# Reading a Binder Interface One Change at a Time

The target is a cytotoxin from an unclassified Candidatus Omnitrophota bacterium, and the sequence shown may be only one of its domains. The binder is a 94-residue helical miniprotein.

Target sequence: MKNKKVVLSKTYEKAFARLPKEIREAAYEKIAFFLKDPSHPSLRVKKIKGTSYVWEMSVTMNYRITLQIGEDEVILRTTGTHDILRTR

Starting binder sequence: MPLTSEDAARLIVRLLIGDEDDAREVIEAQRRYADGDDVDELLRVWAEGFRSGRLRRRLEENEDEIRRVLERYRDAGVSLAAIVLQVVIDLAQR

The binder covers a surface made mostly of target helix, between Tyr12 and Lys36. Its greasy centre is Tyr12, Phe16, Tyr28, Ile31 and Leu35, joined by Val6 and Leu8 from a neighbouring strand. Charged residues ring this centre: Glu13, Lys21, Arg24, Glu25, Glu29 and Lys36. At one edge lies the loop that starts the chain, with Met1, Lys2 and Lys4.

Two binder helices do most of the work. Helix 5 lays Leu85 and Ile89 over the greasy centre, while helix 2 brings Ile27, Gln30 and Arg31 to Tyr28 and Glu25. Nothing here comes from a lab: the structures are computed, and each effect is judged by how favourably a structure prediction model rates the interface.

Each step below tries one or two changes on the template, the best design so far.

## Glu20 to Gln with Ile27 to Val

Does the variant with Glu20 to Gln and Ile27 to Val show enhanced affinity over the template? No, the predicted affinity is greatly diminished, and the template stays as it was. Both residues sit on helix 2. In the template, Ile27 rests against the target's Tyr28, and Glu20 just reaches Lys36. With the changes, the model no longer settles on a binding pose. Valine is smaller than isoleucine and glutamine lacks glutamate's charge, so both contacts may weaken, though such mild changes hardly account for so large a drop.

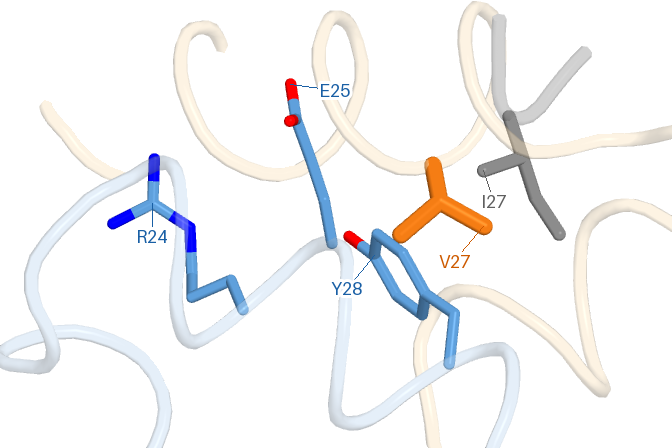
Ile27 to Val, laid onto the earlier design's pose, with the old side chain in gray, the new one in orange and the target's Arg24, Glu25 and Tyr28 in blue. Throughout, dashed lines are the polar contacts of just the one model drawn; the text goes by what most predictions agree on, which may be fewer bonds.

## Pro2 to Ser

How is the thermodynamic favourability of binding affected by Pro2 to Ser? It goes down, by a large margin in the prediction, so the proline is kept. Pro2 lies in the loop that opens the binder and has no lasting contact with the target. The variant's pose is uncertain too, and the contacts offer no explanation.

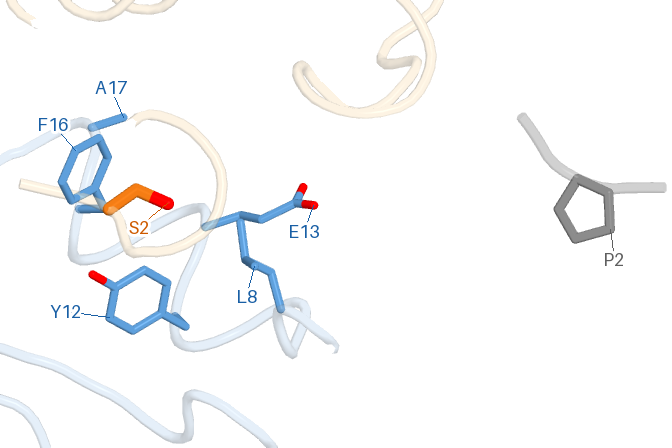
Pro2 to Ser, laid onto the earlier design's pose, with the target's Leu8, Tyr12, Glu13, Phe16 and Ala17.

## Arg31 to Lys

What would you expect if Arg31 to Lys were applied to the binder and then tested against the target? Expect much weaker binding, according to the model; the template keeps its arginine. Arg31, on helix 2, lies against the target's Glu25. Lysine is also positively charged, yet the predicted complex loses its definition. Perhaps charge alone is not enough here, and arginine's larger, flatter end group matters as well.

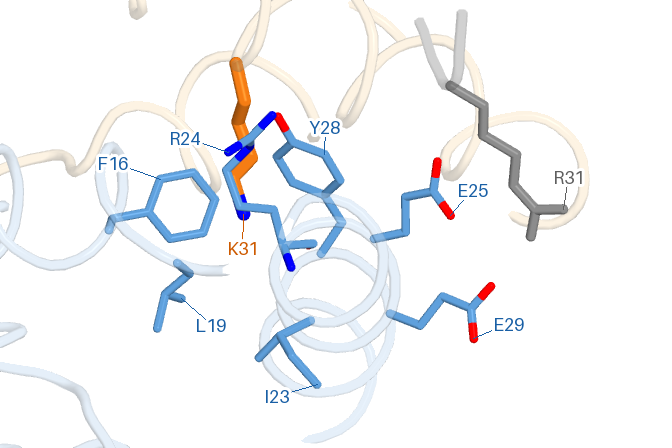
Arg31 to Lys, laid onto the earlier design's pose, with nearby target residues including Arg24, Glu25 and Tyr28.

## Leu85 to Tyr with Arg94 to Trp

Does the variant with Leu85 to Tyr and Arg94 to Trp show enhanced affinity over the template? No, it is predicted to be diminished, and neither change is kept. Leu85 is the greasy heart of helix 5, touching the target's Leu8, Tyr12, Phe16, Tyr28 and Ile31. Arg94, at the binder's tail, only brushes Lys2. The variant has no dependable pose. Tyrosine is bulkier and more polar than leucine, which may suit this greasy patch poorly, but the tail change could also contribute.

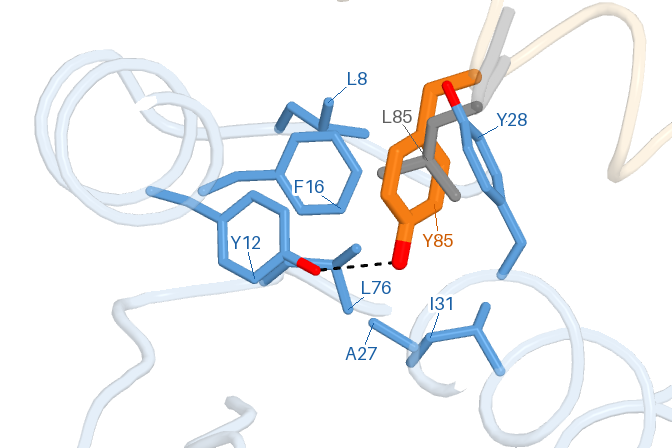
Leu85 to Tyr, with target residues including Leu8, Tyr12, Phe16, Tyr28 and Ile31.

## Ala34 to His with Gln86 to Arg

How is the thermodynamic favourability of binding affected by Ala34 to His together with Gln86 to Arg? It goes up in the prediction, and both changes are carried into the template. Ala34, in the loop after helix 2, had no steady partner; His34 now grazes the target's Lys21. On helix 5, Gln86 made only light contact with Val6 and Leu8. Arg86 lies firmly against both, and its side chain hydrogen-bonds to the backbone of Val6. The longer arginine plausibly helps, though the two changes were not separated.

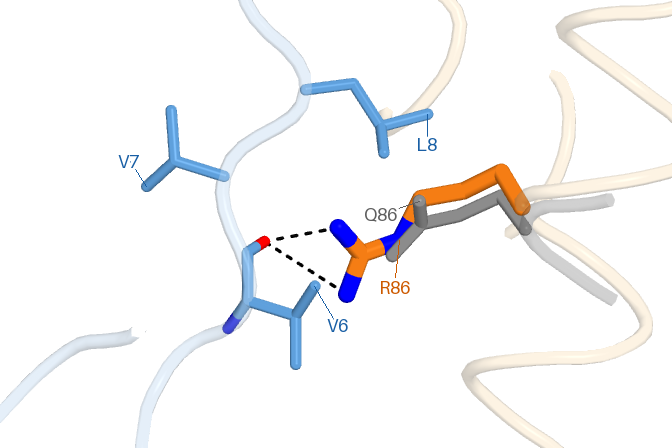
Gln86 to Arg, with the target's Val6, Val7 and Leu8.

## Ser79 to Gly with Val88 to Ala

What would you expect if Ser79 to Gly and Val88 to Ala were applied to the binder and then tested against the target? Expect much weaker binding, by the model's reckoning; the template is unchanged. Ser79, in the loop before helix 5, makes slight contact with the target's Ala17. Val88, on that helix, touches Tyr28 and Ala32 just as lightly. The variant yields no trustworthy pose. Alanine offers less greasy surface than valine, but contacts this faint leave most of the drop unexplained.

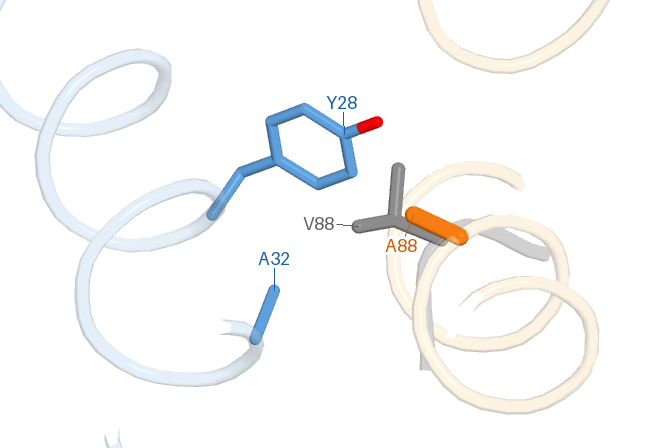
Val88 to Ala, with the target's Tyr28 and Ala32.

## Arg86 to Tyr with Ile89 to Trp

Does the variant with Arg86 to Tyr and Ile89 to Trp show enhanced affinity over the template? No, the predicted affinity is far lower, so Arg86 and Ile89 stay. Arg86 holds the backbone of the target's Val6, while Ile89 nestles among Val6, Leu8, Ile31 and Leu35. After the changes, the model cannot place the partners with confidence. Tryptophan is much larger than isoleucine and may not fit in the same space, while tyrosine gives up arginine's charge. Which change costs more is unknown.

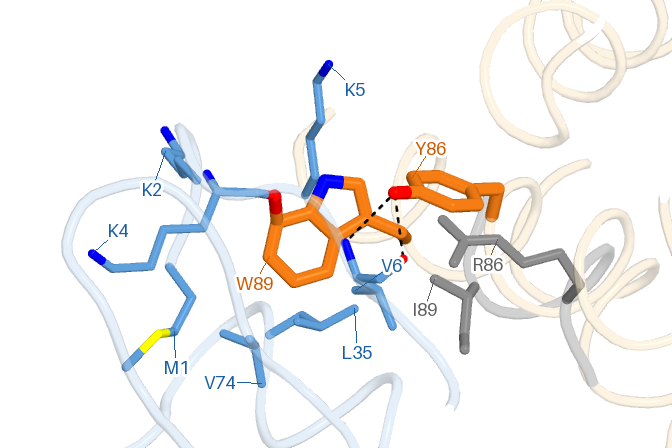
Arg86 to Tyr and Ile89 to Trp, with target residues including Lys4, Val6 and Leu35.

## Ala76 to Ser with Ala82 to Arg

How is the thermodynamic favourability of binding affected by Ala76 to Ser together with Ala82 to Arg? It goes down sharply in the prediction, and both alanines are retained. Ala76, on helix 4, has no steady target contact before or after. Ala82, on helix 5, sits against the target's Glu13, and Arg82 adds a salt bridge to it. Elsewhere, though, Ser5 loses its hydrogen bond to Glu13, Glu20 its salt bridge to Lys2, and Ile27 its packing on Tyr28. One new charge pair probably does not repay those losses.

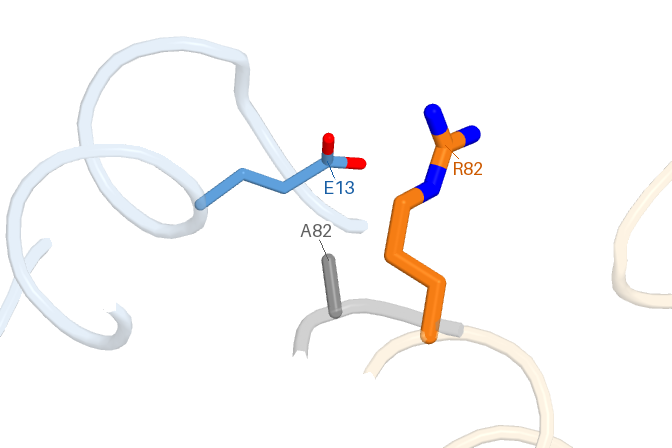
Ala82 to Arg, with the target's Glu13.

## Ser5 to Gly with Gln30 to Leu

What would you expect if Ser5 to Gly and Gln30 to Leu were applied to the binder and then tested against the target? Expect binding to be much weaker, as modelled; the template does not change. Ser5, on helix 1, hydrogen-bonds to the target's Glu13, and glycine has no side chain to do so. Gln30, on helix 2, lies along Tyr28, where Leu30 makes only light contact. Ile27 also loses its packing on Tyr28 and Glu29, and Glu20 its salt bridge to Lys2. The lost polar contact may matter, but the pair cannot be untangled.

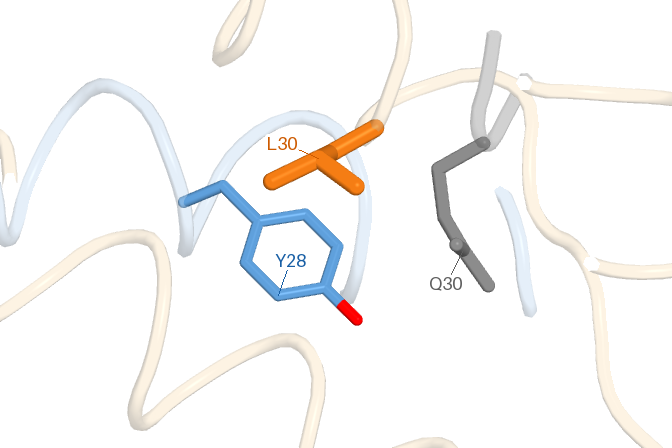
Gln30 to Leu, with the target's Tyr28.

## Val45 to Ala with Ala81 to Asp

Does the variant with Val45 to Ala and Ala81 to Asp show enhanced affinity over the template? Yes, it is predicted to be enhanced, and both changes are carried forward. Val45, on helix 3, is away from the target before and after. At the start of helix 5, Ala81 packed on the target's Phe16 and Ala17. Asp81 keeps Phe16 and gains a salt bridge with the target's Arg24. The binder's own Arg24 also pairs with the target's Glu29. Opposite charges meeting at position 81 are the likelier source of the gain, although Val45 to Ala was not tested alone.

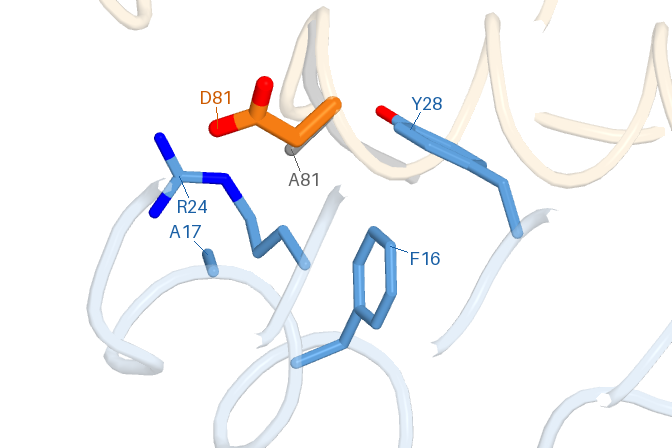
Ala81 to Asp, with the target's Phe16, Ala17, Arg24 and Tyr28.

## Asp81 to Glu with Val88 to Ile

How is the thermodynamic favourability of binding affected by Asp81 to Glu together with Val88 to Ile? It goes down, and the predicted loss is large; Asp81 and Val88 remain. Asp81 pairs with the target's Arg24, while Val88 only skims Tyr28 and Ala32. The variant has no well-defined pose. Glutamate carries the same charge on a longer side chain, so length may matter at 81, but the isoleucine could equally be at fault.

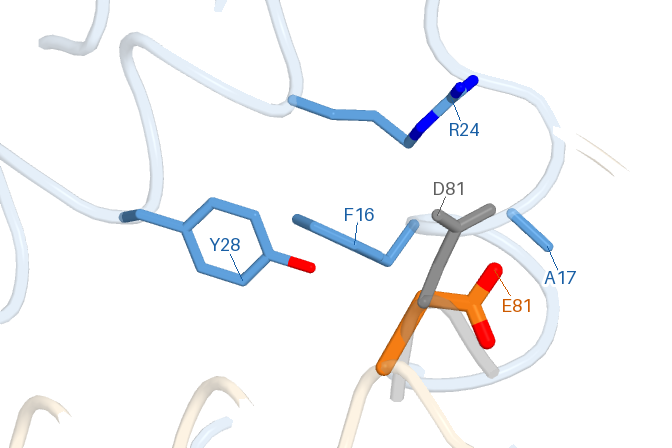
Asp81 to Glu, with the target's Phe16, Ala17, Arg24 and Tyr28.

## Thr4 to Leu with Glu20 to Asp

What would you expect if Thr4 to Leu and Glu20 to Asp were applied to the binder and then tested against the target? Expect a much weaker complex, the prediction says, and the template holds. Thr4, in the opening loop, has no steady target contact. Glu20, on helix 2, forms a salt bridge with the target's Lys2. The interface is no longer modelled with confidence. Aspartate keeps the charge but is shorter, so it may reach the lysine less well; the part played by Leu4 is unclear.

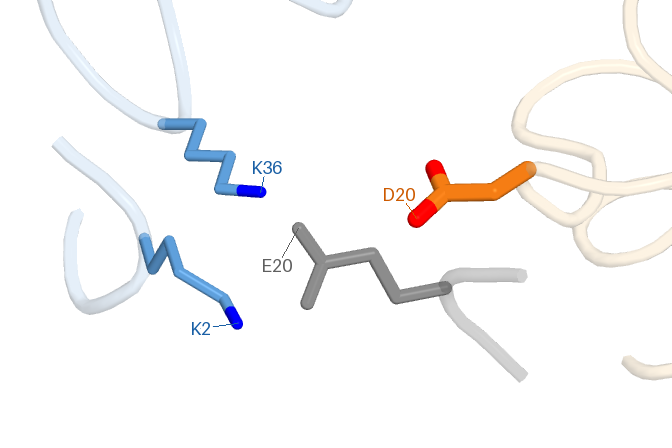
Glu20 to Asp, laid onto the earlier design's pose, with the target's Lys2 and Lys36.

## Ile27 to Glu with Gln93 to Glu

Does the variant with Ile27 to Glu and Gln93 to Glu show enhanced affinity over the template? No, the computed affinity is strongly diminished, and both original residues stay. Ile27 packs on the target's Tyr28 and Glu29. Near the end of helix 5, the side chain of Gln93 hydrogen-bonds to the backbone of Met1, Lys2 and Lys4. Neither contact survives in a reliable pose. A glutamate at 27 would put a negative charge beside Glu29, a likely penalty, but the share owed to position 93 is unknown.

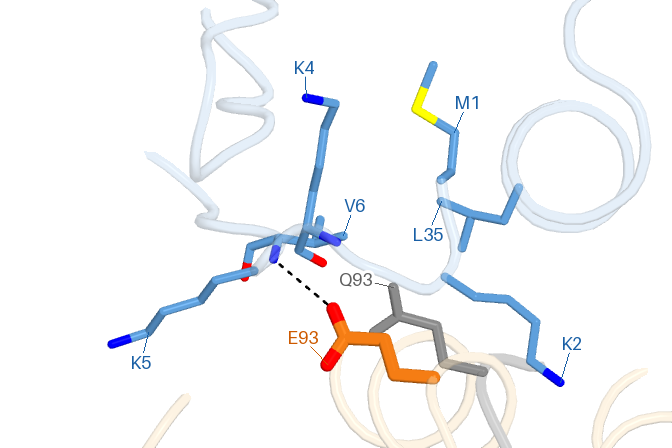
Gln93 to Glu, with target residues including Met1, Lys2, Lys4 and Leu35.

## Tyr33 to Leu with Leu85 to Ala

How is the thermodynamic favourability of binding affected by Tyr33 to Leu together with Leu85 to Ala? It goes down a long way in the prediction, and the template is kept. Tyr33, in the loop after helix 2, barely met the target's Lys21; Leu33 hydrogen-bonds to it through its backbone. Meanwhile, Arg31 loses its own backbone hydrogen bond to Lys21, and His34 its packing there. On helix 5, Leu85 touched five target residues, and Ala85 keeps only Tyr28. That lost greasy contact is probably a large part of the cost.

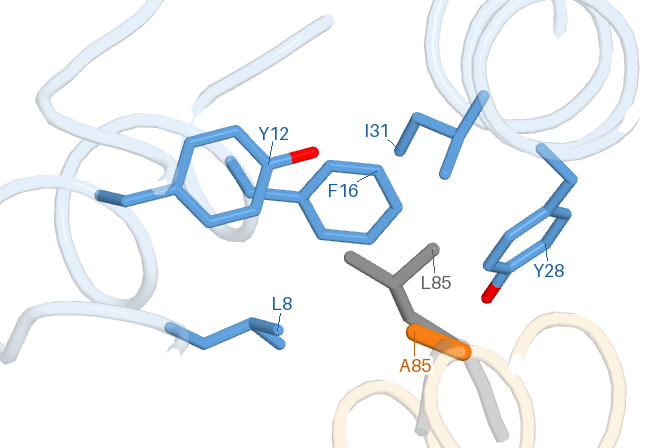
Leu85 to Ala, with the target's Leu8, Tyr12, Phe16, Tyr28 and Ile31.

## Gln93 to Ser

What would you expect if Gln93 to Ser were applied to the binder and then tested against the target? Expect far weaker binding, if the model is a guide; Gln93 stays. This change stands alone, so the loss belongs to position 93. Glutamine's side chain held the backbone of the target's Met1, Lys2 and Lys4, whereas Ser93 has only faint contact with Lys2, Val6 and Leu35. Serine is probably too short to replace those hydrogen bonds.

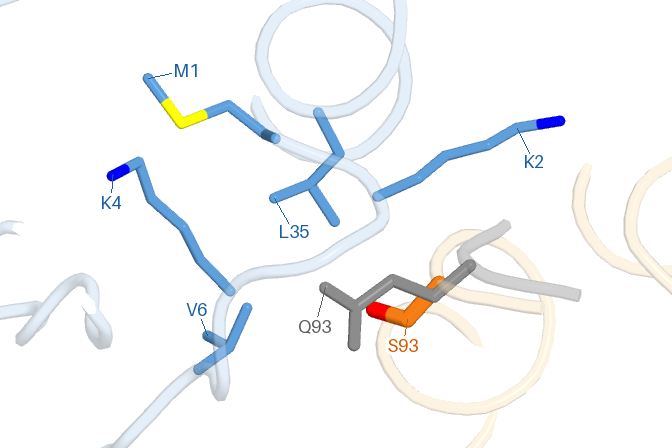
Gln93 to Ser, with the target's Met1, Lys2, Lys4, Val6 and Leu35.

## Arg31 to Glu with Val88 to Phe

Does the variant with Arg31 to Glu and Val88 to Phe show enhanced affinity over the template? No, it is predicted to be much diminished, and neither change is adopted. Arg31 forms a salt bridge with the target's Glu25; Glu31 sets a negative charge against another, though the backbone hydrogen bond to Lys21 remains. Phe88 packs more fully on Tyr28 and Ala32 than Val88 did, and Ile89 gains Leu8. Still, Glu20 loses its salt bridge to Lys2, Ile27 its packing on Glu29, and Leu85 its packing on Ile31. Charge repulsion at 31 is a likely contributor.

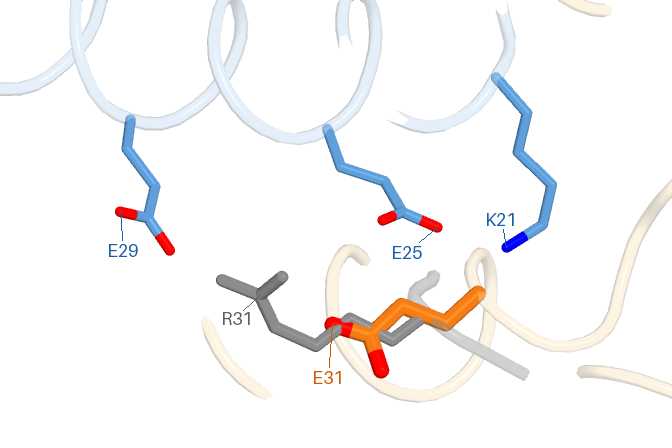
Arg31 to Glu, with the target's Lys21, Glu25 and Glu29.

## Ala23 to Val

How is the thermodynamic favourability of binding affected by Ala23 to Val? It goes up, the model predicts, and Val23 joins the template. Ala23, on helix 2, had no steady contact with the target. Val23 just reaches Ala32. The larger greasy side chain may help a little there, but so light a touch does not fully explain the gain.

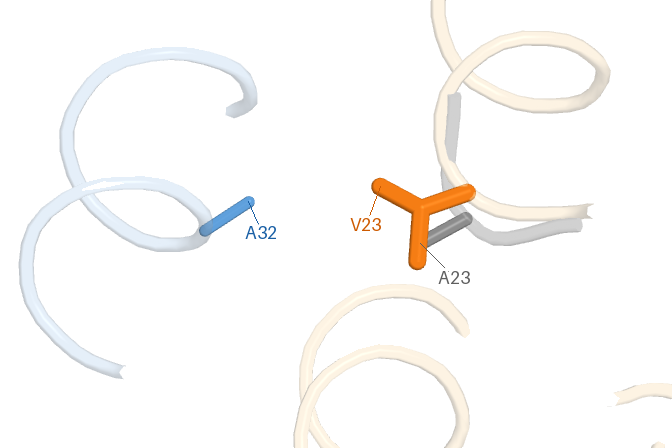
Ala23 to Val, with the target's Ala32.

## Pro2 to Ser, on the updated template

What would you expect if Pro2 to Ser were applied to the binder and then tested against the target? Expect roughly unchanged binding, in the model's view, so the template keeps Pro2. Neither residue has a steady target contact. The same change looked very costly on the starting design, so its predicted effect depends on the rest of the sequence. The contacts do not show why.

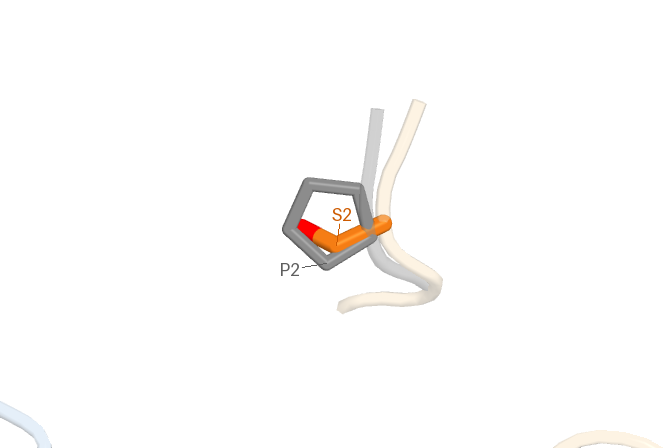
Pro2 to Ser in the binder's opening loop, with no target residue close enough to be drawn.

## The design that results

The best design overall is the template after Ala23 to Val. It carries five changes from the start: Ala23 to Val, Ala34 to His, Val45 to Ala, Ala81 to Asp and Gln86 to Arg. It is predicted to bind far better than the starting design, with a confidently modelled interface.

Final binder sequence: MPLTSEDAARLIVRLLIGDEDDVREVIEAQRRYHDGDDVDELLRAWAEGFRSGRLRRRLEENEDEIRRVLERYRDAGVSLDAIVLRVVIDLAQR

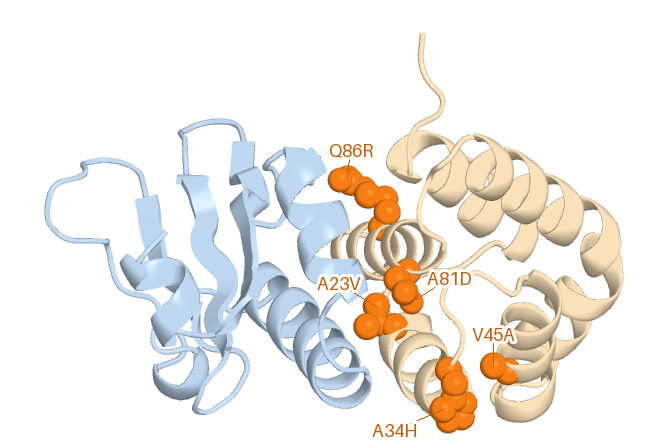
The whole final complex, with the target in pale blue, the binder in pale orange and the side chains that differ from the start as orange spheres.

## What this target wants from a binder

The predictions favor a greasy core on helix 5. Leu85 and Ile89 fill it against Leu8, Tyr12, Phe16, Ile31 and Leu35 of the target. Tyrosine or alanine at 85 and tryptophan at 89 all came with losses, though always beside a second change. On helix 2, Ile27 adds greasy contact at Tyr28; valine and glutamate there also sat in losing pairs.

Around that core, the predictions favor charges that match the target's. Asp81 faces Arg24, and Arg31 faces Glu25. Lysine alone in place of Arg31 was costly, so arginine itself seems preferred. Glu20 suits the nearby lysines, Lys2 or Lys36, and neither glutamine nor aspartate improved on it in the pairs tried.

At the edge, the target's exposed backbone calls for side chains that are long enough and can hydrogen-bond. Gln93 has the clearest support, since serine alone lost much of the predicted binding. Arg86 plays a similar part at Val6, with support only from paired changes.

What to avoid, then, is shortening Gln93, placing a negative charge near Glu25 or Glu29, and trading away the greasy core for a single new contact. Val88 calls for caution: alanine, isoleucine and phenylalanine all appeared in losing pairs, so its own role remains unresolved.